# Side-chain changes in a minibinder against ribosomal protein bL21

The binder covers a patch of β-strands and adjoining loops on bL21, a protein of the bacterial large ribosomal subunit. Valines and leucines give the patch a hydrophobic centre, bordered by charged side chains and exposed backbone. The binder is an 82-residue miniprotein that meets this surface with three helices.

Target sequence: MYAVIETQGKQHKVVEGQTLLVDRLEGEVGTKVDLKVLLLGEDGNVEVGTPYLENAKVEAKIVEQKKDEKVLVFKKKRRKQYKKLNGHRQPITVLKIEKIVK

Starting binder sequence: SEAMYRRRIQTYARLVAYAQTEFIAIDDDDSPEARARRRRLRRLLRRYLRRLFRALRKVGNSEELKEMIADIFAAGYRPHDQ

Predicted starting complex, target first:
Amino acid sequence: MYAVIETQGKQHKVVEGQTLLVDRLEGEVGTKVDLKVLLLGEDGNVEVGTPYLENAKVEAKIVEQKKDEKVLVFKKKRRKQYKKLNGHRQPITVLKIEKIVK
Amino acid sequence: SEAMYRRRIQTYARLVAYAQTEFIAIDDDDSPEARARRRRLRRLLRRYLRRLFRALRKVGNSEELKEMIADIFAAGYRPHDQ
């Protein structure tokens, strides 16, 4: 069973137990988040919301609040100016998808 | 033909995904204009969903097509999608 959820203008396909990185949501680690469902897939059936499936939700929990650490792929050391080029860190929230409720 | 229905499925899925995105973008707006637009978008959603599932039944309702549909919805709206 999988769902397509929407948060902060972005869509994500998720399953129970998945770790999901999303744009920063407010809340402390341990905060429960209910995510709205756009599409639900189960046992060869697909349901699609108009726009949401009102009787479904995805229960998630915030497990980390951090800035995104991207590995910037550079050619081997050319200069000692990496400090200016070291990545933009985006505020992100790490969610644990705990349950898809239909 | 089966190829024709597969292309229709992609088109309808993209149209539904677009209408979902537009509806959600104004979900918090309580103005009469936003309410009227949401009503129109919901009618479009229902119409294209009926067409989508009708087309899906014609080609045998395969798991491959259902996964393609889910991937289209997970990709969301894009400016270059029509």
């Amino acid at each position: 069973m999988y769902a397509v959820i929407e948060t902060q203008g972005k869509q994500h396909k998720v399953v129970e137990g998945q770790t999901l990185l999303v744009d920063r949501l407010e809340g402390e680690v341990g905060t429960k988040v209910d995510l709205k469902v756009l599409l639900l897939g189960e046992d060869g059936n697909v349901e699609v919301g108009t726009p949401y499936l009102e009787n479904a939700k995805v229960e998630a929990k915030i497990v980390e609040q951090k800035k995104d650490e991207k590995v910037l792929v550079f050619k081997k050391k050319r200069r000692k100016q990496y400090k200016k080029l070291n990545g933009h860190r985006q505020p992100i929230t790490v969610l644990k998808i705990e349950k898809i409720v239909k | 033909s089966e190829a024709m229905y597969r292309r229709r499925i992609q088109t309808y899925a993209r149209l539904v995904a677009y209408a979902q995105t537009e509806f959600i973008a104004i979900d918090d707006d309580d103005s009469p204009e936003a309410r009227a637009r949401r009503r129109r978008l919901r009618r479009l959603l229902r119409r294209y969903l009926r067409r989508l599932f009708r087309a899906l039944r014609k080609v045998g309702n395969s798991e491959e097509l259902k996964e393609m549909i889910a991937d289209i919805f997970a990709a969301g709206y894009r400016p270059h999608d029509q």

Every structure and outcome here is a computer prediction, with no laboratory measurement behind it. Each variant makes one change to the parent, the best design up to that point.

## Phe73→Tyr

With Phe73→Tyr, the binder is predicted to end up binding worse. In the parent, Phe73 on helix 3 rests against the target's Val4, Leu39 and Val48, whereas the variant cannot be placed reliably on the target. Tyrosine adds only a hydroxyl, which is probably costly to bury among side chains that cannot form hydrogen bonds. Phe73 stays.

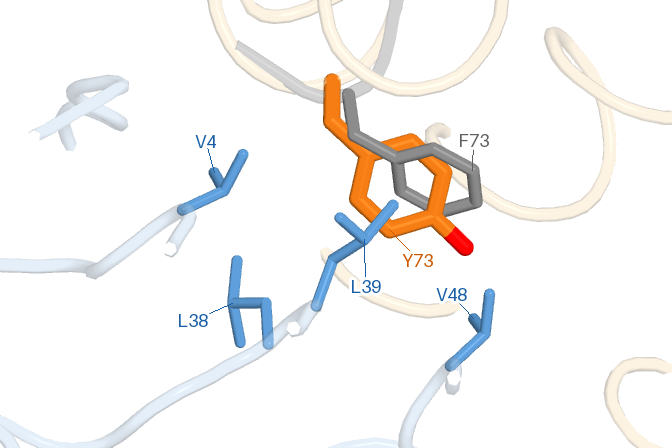
Phe73→Tyr, with the old side chain in gray, the new one in orange, and target residues Val4, Leu38, Leu39 and Val48 in blue. Only one of the repeated predictions is pictured each time, with dashes for its possible hydrogen bonds; the discussion ignores those that don't recur across predictions.

## Leu45→Ala

Relative to the parent, Leu45→Ala is expected to bind better. Leu45, on helix 2, touches the target's loop residues Thr50 and Pro51, while alanine reaches only Thr50. The binder's Arg46 now meets Thr50 too, although its Glu63 loses a hydrogen bond to the backbone of target Gly44. A smaller side chain may let the helix settle more comfortably against the loop. Ala45 is carried forward.

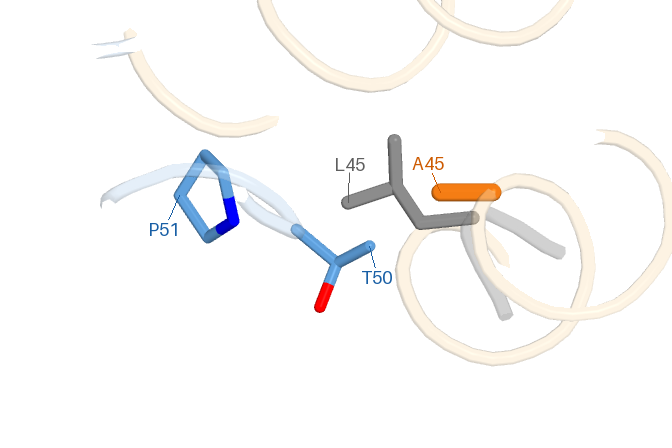
Leu45→Ala beside target Thr50 and Pro51.

## Ala70→His

Predicted affinity after Ala70→His is greatly reduced. Ala70, on helix 3, lies against the target's Tyr2, and with histidine no dependable bound arrangement emerges. A space that suits a methyl group probably cannot hold a polar ring. Ala70 is retained.

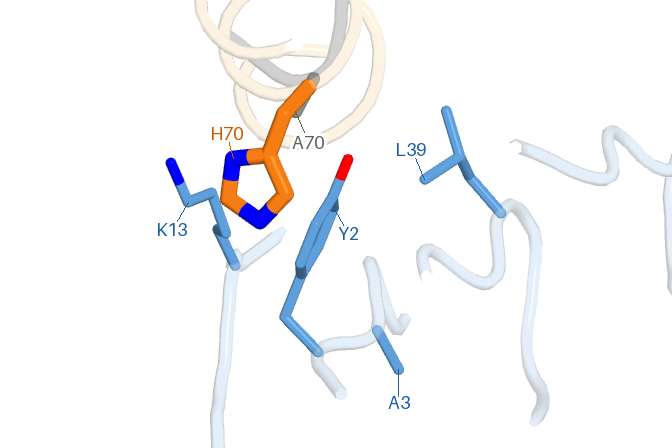
Ala70→His, overlaid on the parent's pose, with target Tyr2, Ala3, Lys13 and Leu39.

## Ala74→Tyr

For Ala74→Tyr, the prediction is weaker binding than the parent's. Ala74, on helix 3, touches target Lys13, and tyrosine extends to His12 as well. Elsewhere, binder Tyr77 gains contact with target Val4, Gln11 and Leu38, but helix 1 loses Gln20's packing against target Leu38 and Thr21's hydrogen bond to target Gln11. The ring may shift how the binder sits, at the expense of helix 1. The change is dropped.

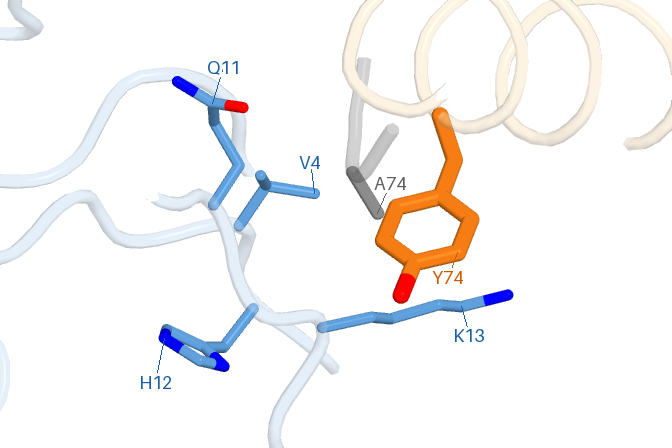
Ala74→Tyr with target Val4, Gln11, His12 and Lys13.

## Leu49→Lys

As for Leu49→Lys, the modelled binder ends up binding better. Leu49, on helix 2, contacts only target Val48. Lysine keeps that contact, adds one with Thr50 and donates a hydrogen bond to the Val48 backbone. Binder Phe53 also comes against Val48, while binder Arg42 loses its hydrogen bond to the Thr50 backbone. Lysine seems to suit this site because its hydrocarbon stem can cover the valine while its amine reaches a backbone carbonyl. Lys49 joins Ala45 in the parent.

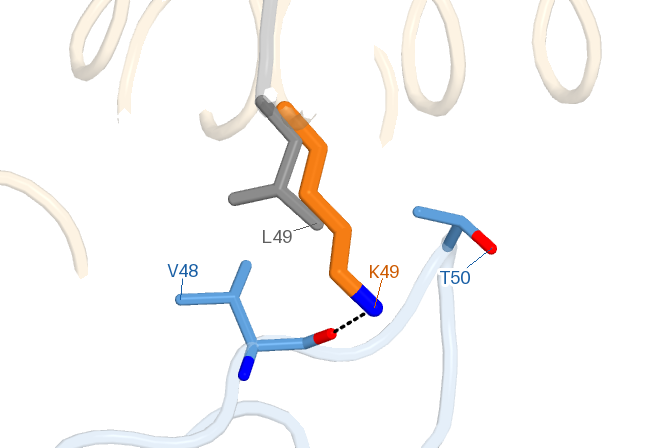
Leu49→Lys beside target Val48 and Thr50.

## Glu67→Asp

Compared with the parent, Glu67→Asp is expected to bind about the same. Glu67, on helix 3, forms a salt bridge with target Lys13. Aspartate, one methylene shorter, only grazes Lys13 and the target's Tyr2. The bridge appears to contribute little, as is common for ion pairs open to water. Glu67 stays.

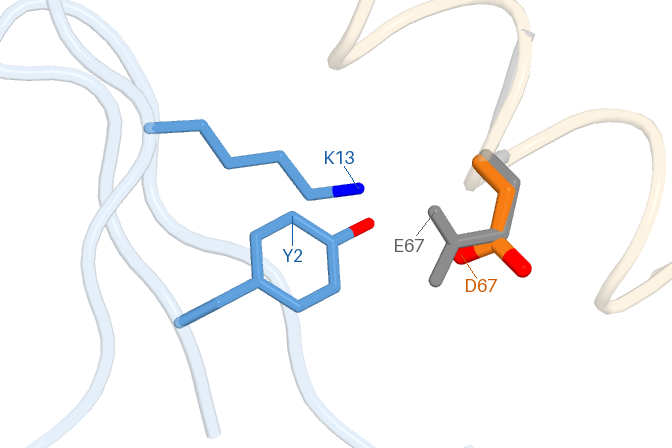
Glu67→Asp near target Tyr2 and Lys13.

## Lys66→Val

Computed affinity after Lys66→Val is improved. Lys66, on helix 3, lies against target Val46 alone, whereas valine fits against Gly44, Asn45 and Val46. A compact, branched side chain probably covers this stretch more snugly, and it has less flexibility to lose on binding. Val66 is carried forward with Ala45 and Lys49.

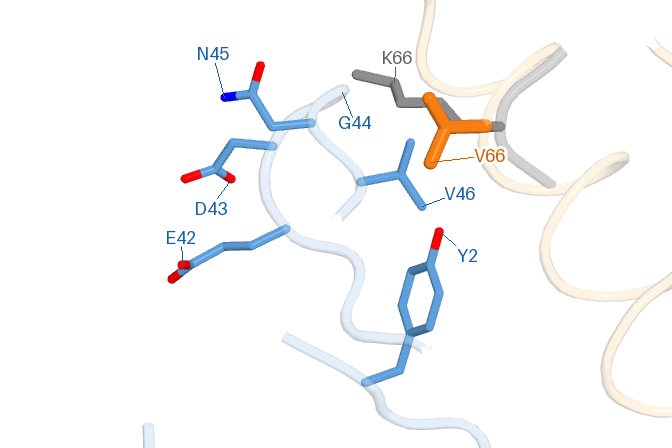
Lys66→Val with target Tyr2 and the stretch from Glu42 to Val46.

## Ile69→Lys

The change Ile69→Lys is predicted to weaken binding severely. Ile69, on helix 3, only brushes target Leu39, yet the lysine variant yields no trustworthy complex. So slight a contact does not explain the loss. The charge may be unwelcome beside the hydrophobic centre, or isoleucine may support the binder's own fold. Ile69 is kept.

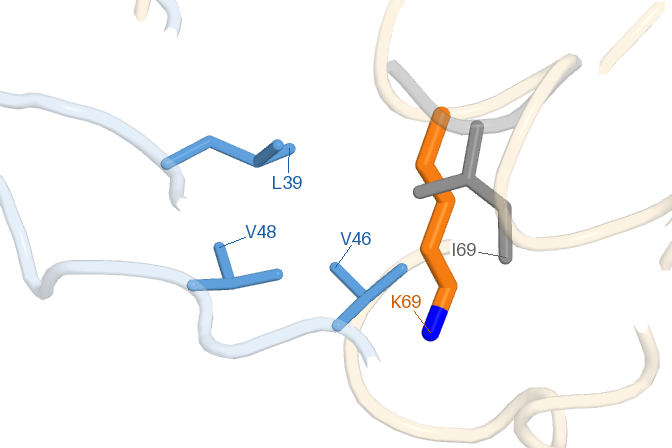
Ile69→Lys near target Leu39, Val46 and Val48.

## Glu67→Leu

With Glu67→Leu, the binder is predicted to bind about as well as before. In the present parent, Glu67 touches target Tyr2 and pairs with Lys13. Leucine preserves the Tyr2 contact but gives up the charge, which again suggests that this salt bridge is dispensable. The parent stands.

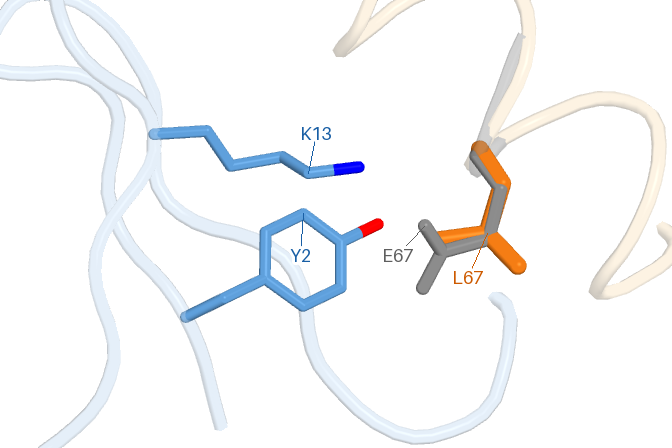
Glu67→Leu beside target Tyr2 and Lys13.

## Phe53→Tyr

Relative to the parent, Phe53→Tyr probably binds the same, according to the prediction. Phe53, on helix 2, covers target Val46 and Val48. Tyrosine exchanges this packing for a hydrogen bond to the Val48 backbone, and the gain and loss may roughly cancel. Phe53 remains.

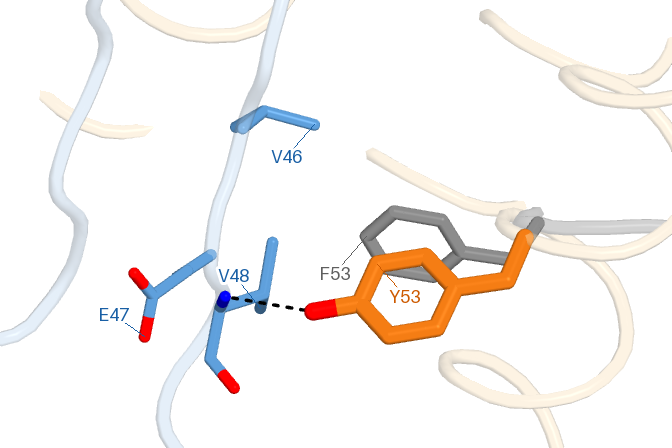
Phe53→Tyr with target Val46, Glu47 and Val48.

## Asp27→Thr

Modelled affinity after Asp27→Thr is essentially unchanged. Asp27, in the loop after helix 1, makes a salt bridge to target Lys36 and a hydrogen bond to target Tyr52. Threonine holds no lasting contact with the target, so these polar links may be worth little more than the interactions with water that replace them. Asp27 stays.

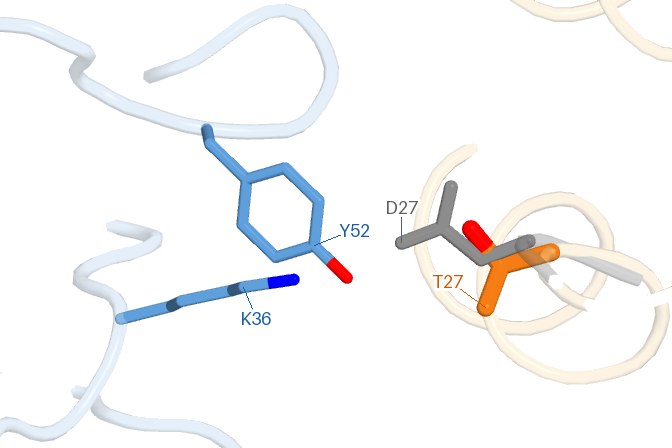
Asp27→Thr near target Lys36 and Tyr52.

## Ala74→Met

For Ala74→Met, the computed result is weaker binding. Ala74 sits against target Val4 in the current parent, while methionine lies along target Lys13 instead. The longer side chain apparently cannot use alanine's niche and gains too little in its new place to compensate. The change is set aside.

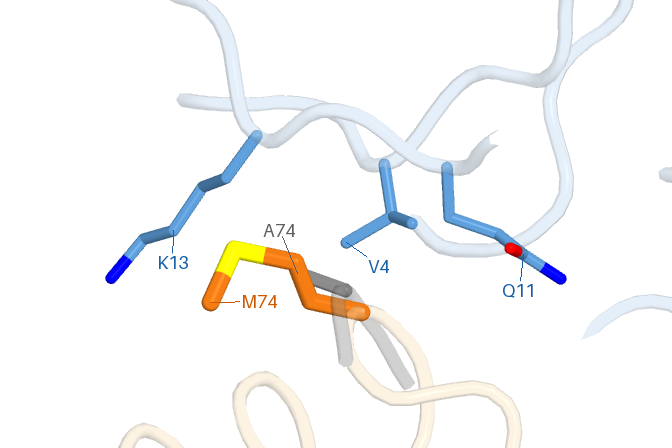
Ala74→Met with target Val4, Gln11 and Lys13.

## Glu63→Leu

As for Glu63→Leu, predicted binding ends up much as before. Glu63, on helix 3, is close to the target's Asp43, which is also negative. Leucine removes that pairing of like charges but makes only glancing contact with target Gly44. Any repulsion is probably mild, and Glu63 is retained.

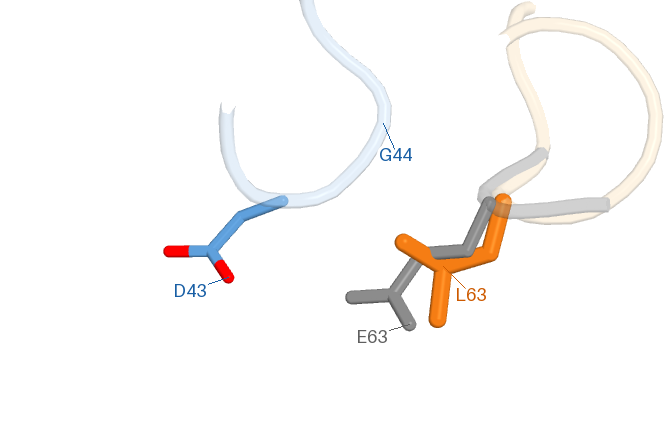
Glu63→Leu beside target Asp43 and Gly44.

## Gln20→Phe

Against the parent, Gln20→Phe is expected to bind worse. Gln20, on helix 1, forms hydrogen bonds to the target backbone at Leu38, Gly49 and Pro51, and nestles against Leu38 and Pro51. Phenylalanine touches Leu38 and the whole run from Val48 to Pro51, but its ring cannot make those bonds.

The effects spread. Binder Asp27 loses its links to target Lys36 and Tyr52, binder Arg42 replaces Ala45 against target Thr50, and binder Glu67 gains a backbone hydrogen bond to target Tyr2. Broader packing seems a poor substitute for satisfying the target's backbone polar groups. Gln20 stays.

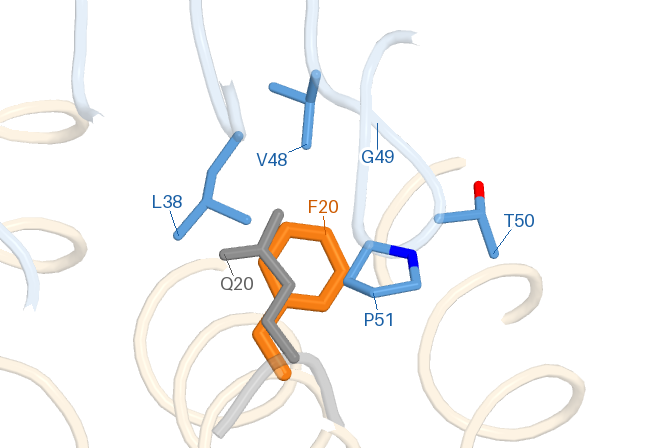
Gln20→Phe with target Leu38, Val48, Gly49, Thr50 and Pro51.

## Asp27→Asn

Predicted affinity after Asp27→Asn is about the same. The neutral amide keeps this loop position's hydrogen bond to target Tyr52 but loses the salt bridge to Lys36. As with threonine, the charge appears unnecessary. The parent is kept.

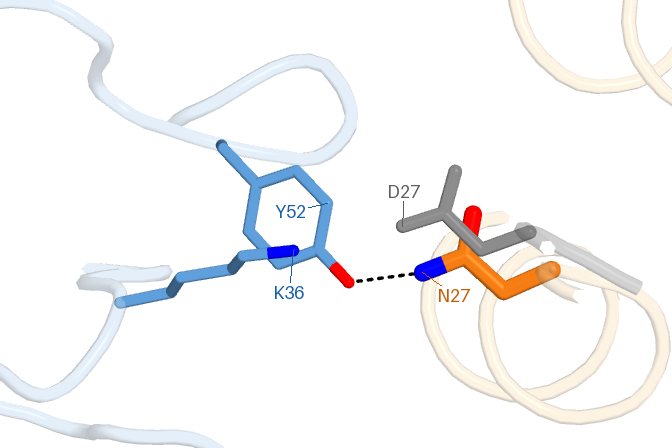
Asp27→Asn near target Lys36 and Tyr52.

## Ala74→Phe

The change Ala74→Phe gives much weaker modelled binding. The ring forfeits alanine's contact with target Val4 and lies against His12 and Lys13. A rigid, nonpolar group probably fits these polar neighbours poorly, although the contacts do not explain why the penalty exceeds tyrosine's. Ala74 remains.

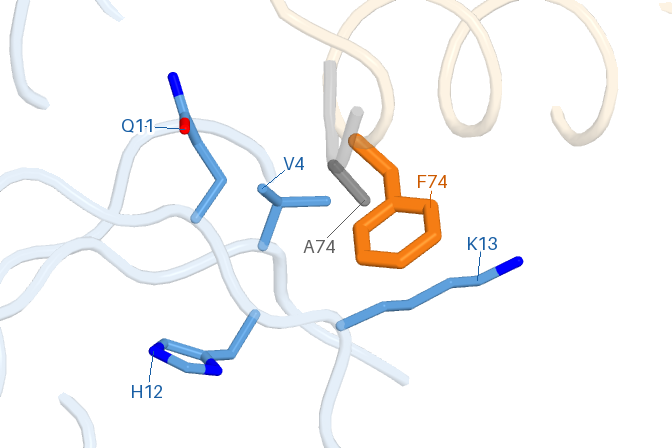
Ala74→Phe with target Val4, Gln11, His12 and Lys13.

## Ala74→Glu

With Ala74→Glu, the binder is expected to bind about as well as before. Glutamate also leaves target Val4 for His12 and Lys13, but it adds a hydrogen bond to the Lys13 backbone. Size alone therefore seems not to govern this position: a flexible side chain that finds a polar partner may recover what the lost packing costs. With no gain, Ala74 stays.

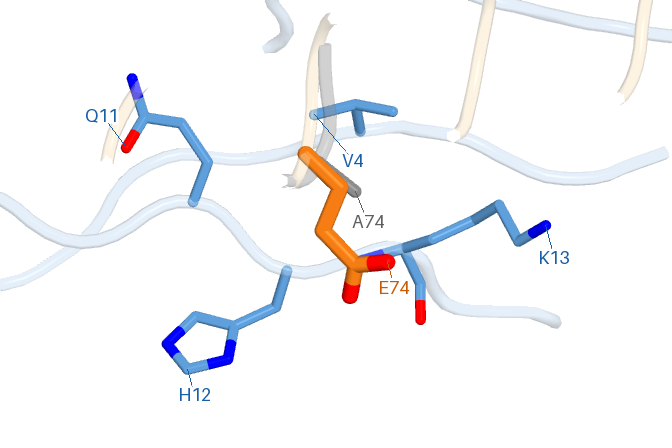
Ala74→Glu with target Val4, Gln11, His12 and Lys13.

## Leu45→Ala, Leu49→Lys and Lys66→Val together

The best design of the series carries these three changes. Its interface is modelled with confidence, and it is predicted to bind far better than the starting design.

Final binder sequence: SEAMYRRRIQTYARLVAYAQTEFIAIDDDDSPEARARRRRLRRLARRYKRRLFRALRKVGNSEELVEMIADIFAAGYRPHDQ

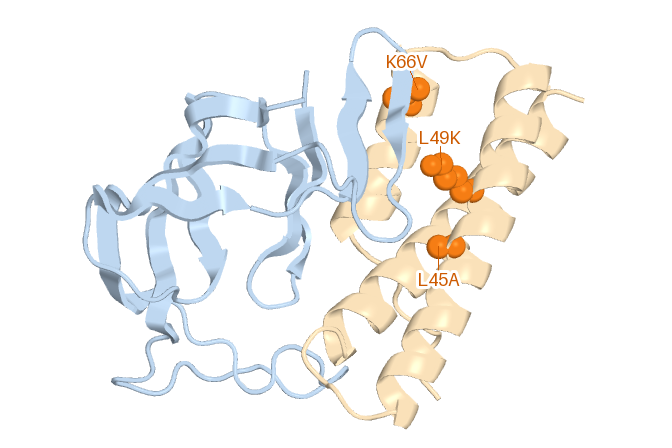
The final complex, with the target in pale blue, the binder in pale orange and the side chains that differ from the start as orange spheres.

The predictions favor a binder that covers the hydrophobic centre of this bL21 surface and forms hydrogen bonds to the backbone around it. Binder Phe73 supplies the nonpolar cover over target Val4, Leu39 and Val48, while binder Gln20 and Lys49 combine packing with polar tips that reach the backbone. Compact side chains are favored at the binder's Ala45, Val66, Ala70 and Ala74, although position 74 also accepts glutamate. Position 53 takes phenylalanine or tyrosine, and the negative charges at 27, 63 and 67 each appear dispensable.

The same predictions argue against a ring hydroxyl at binder position 73, lysine at 69, histidine at 70, and aromatic or long nonpolar side chains at 74. They also disfavor trading Gln20's hydrogen bonds for a larger area of nonpolar contact.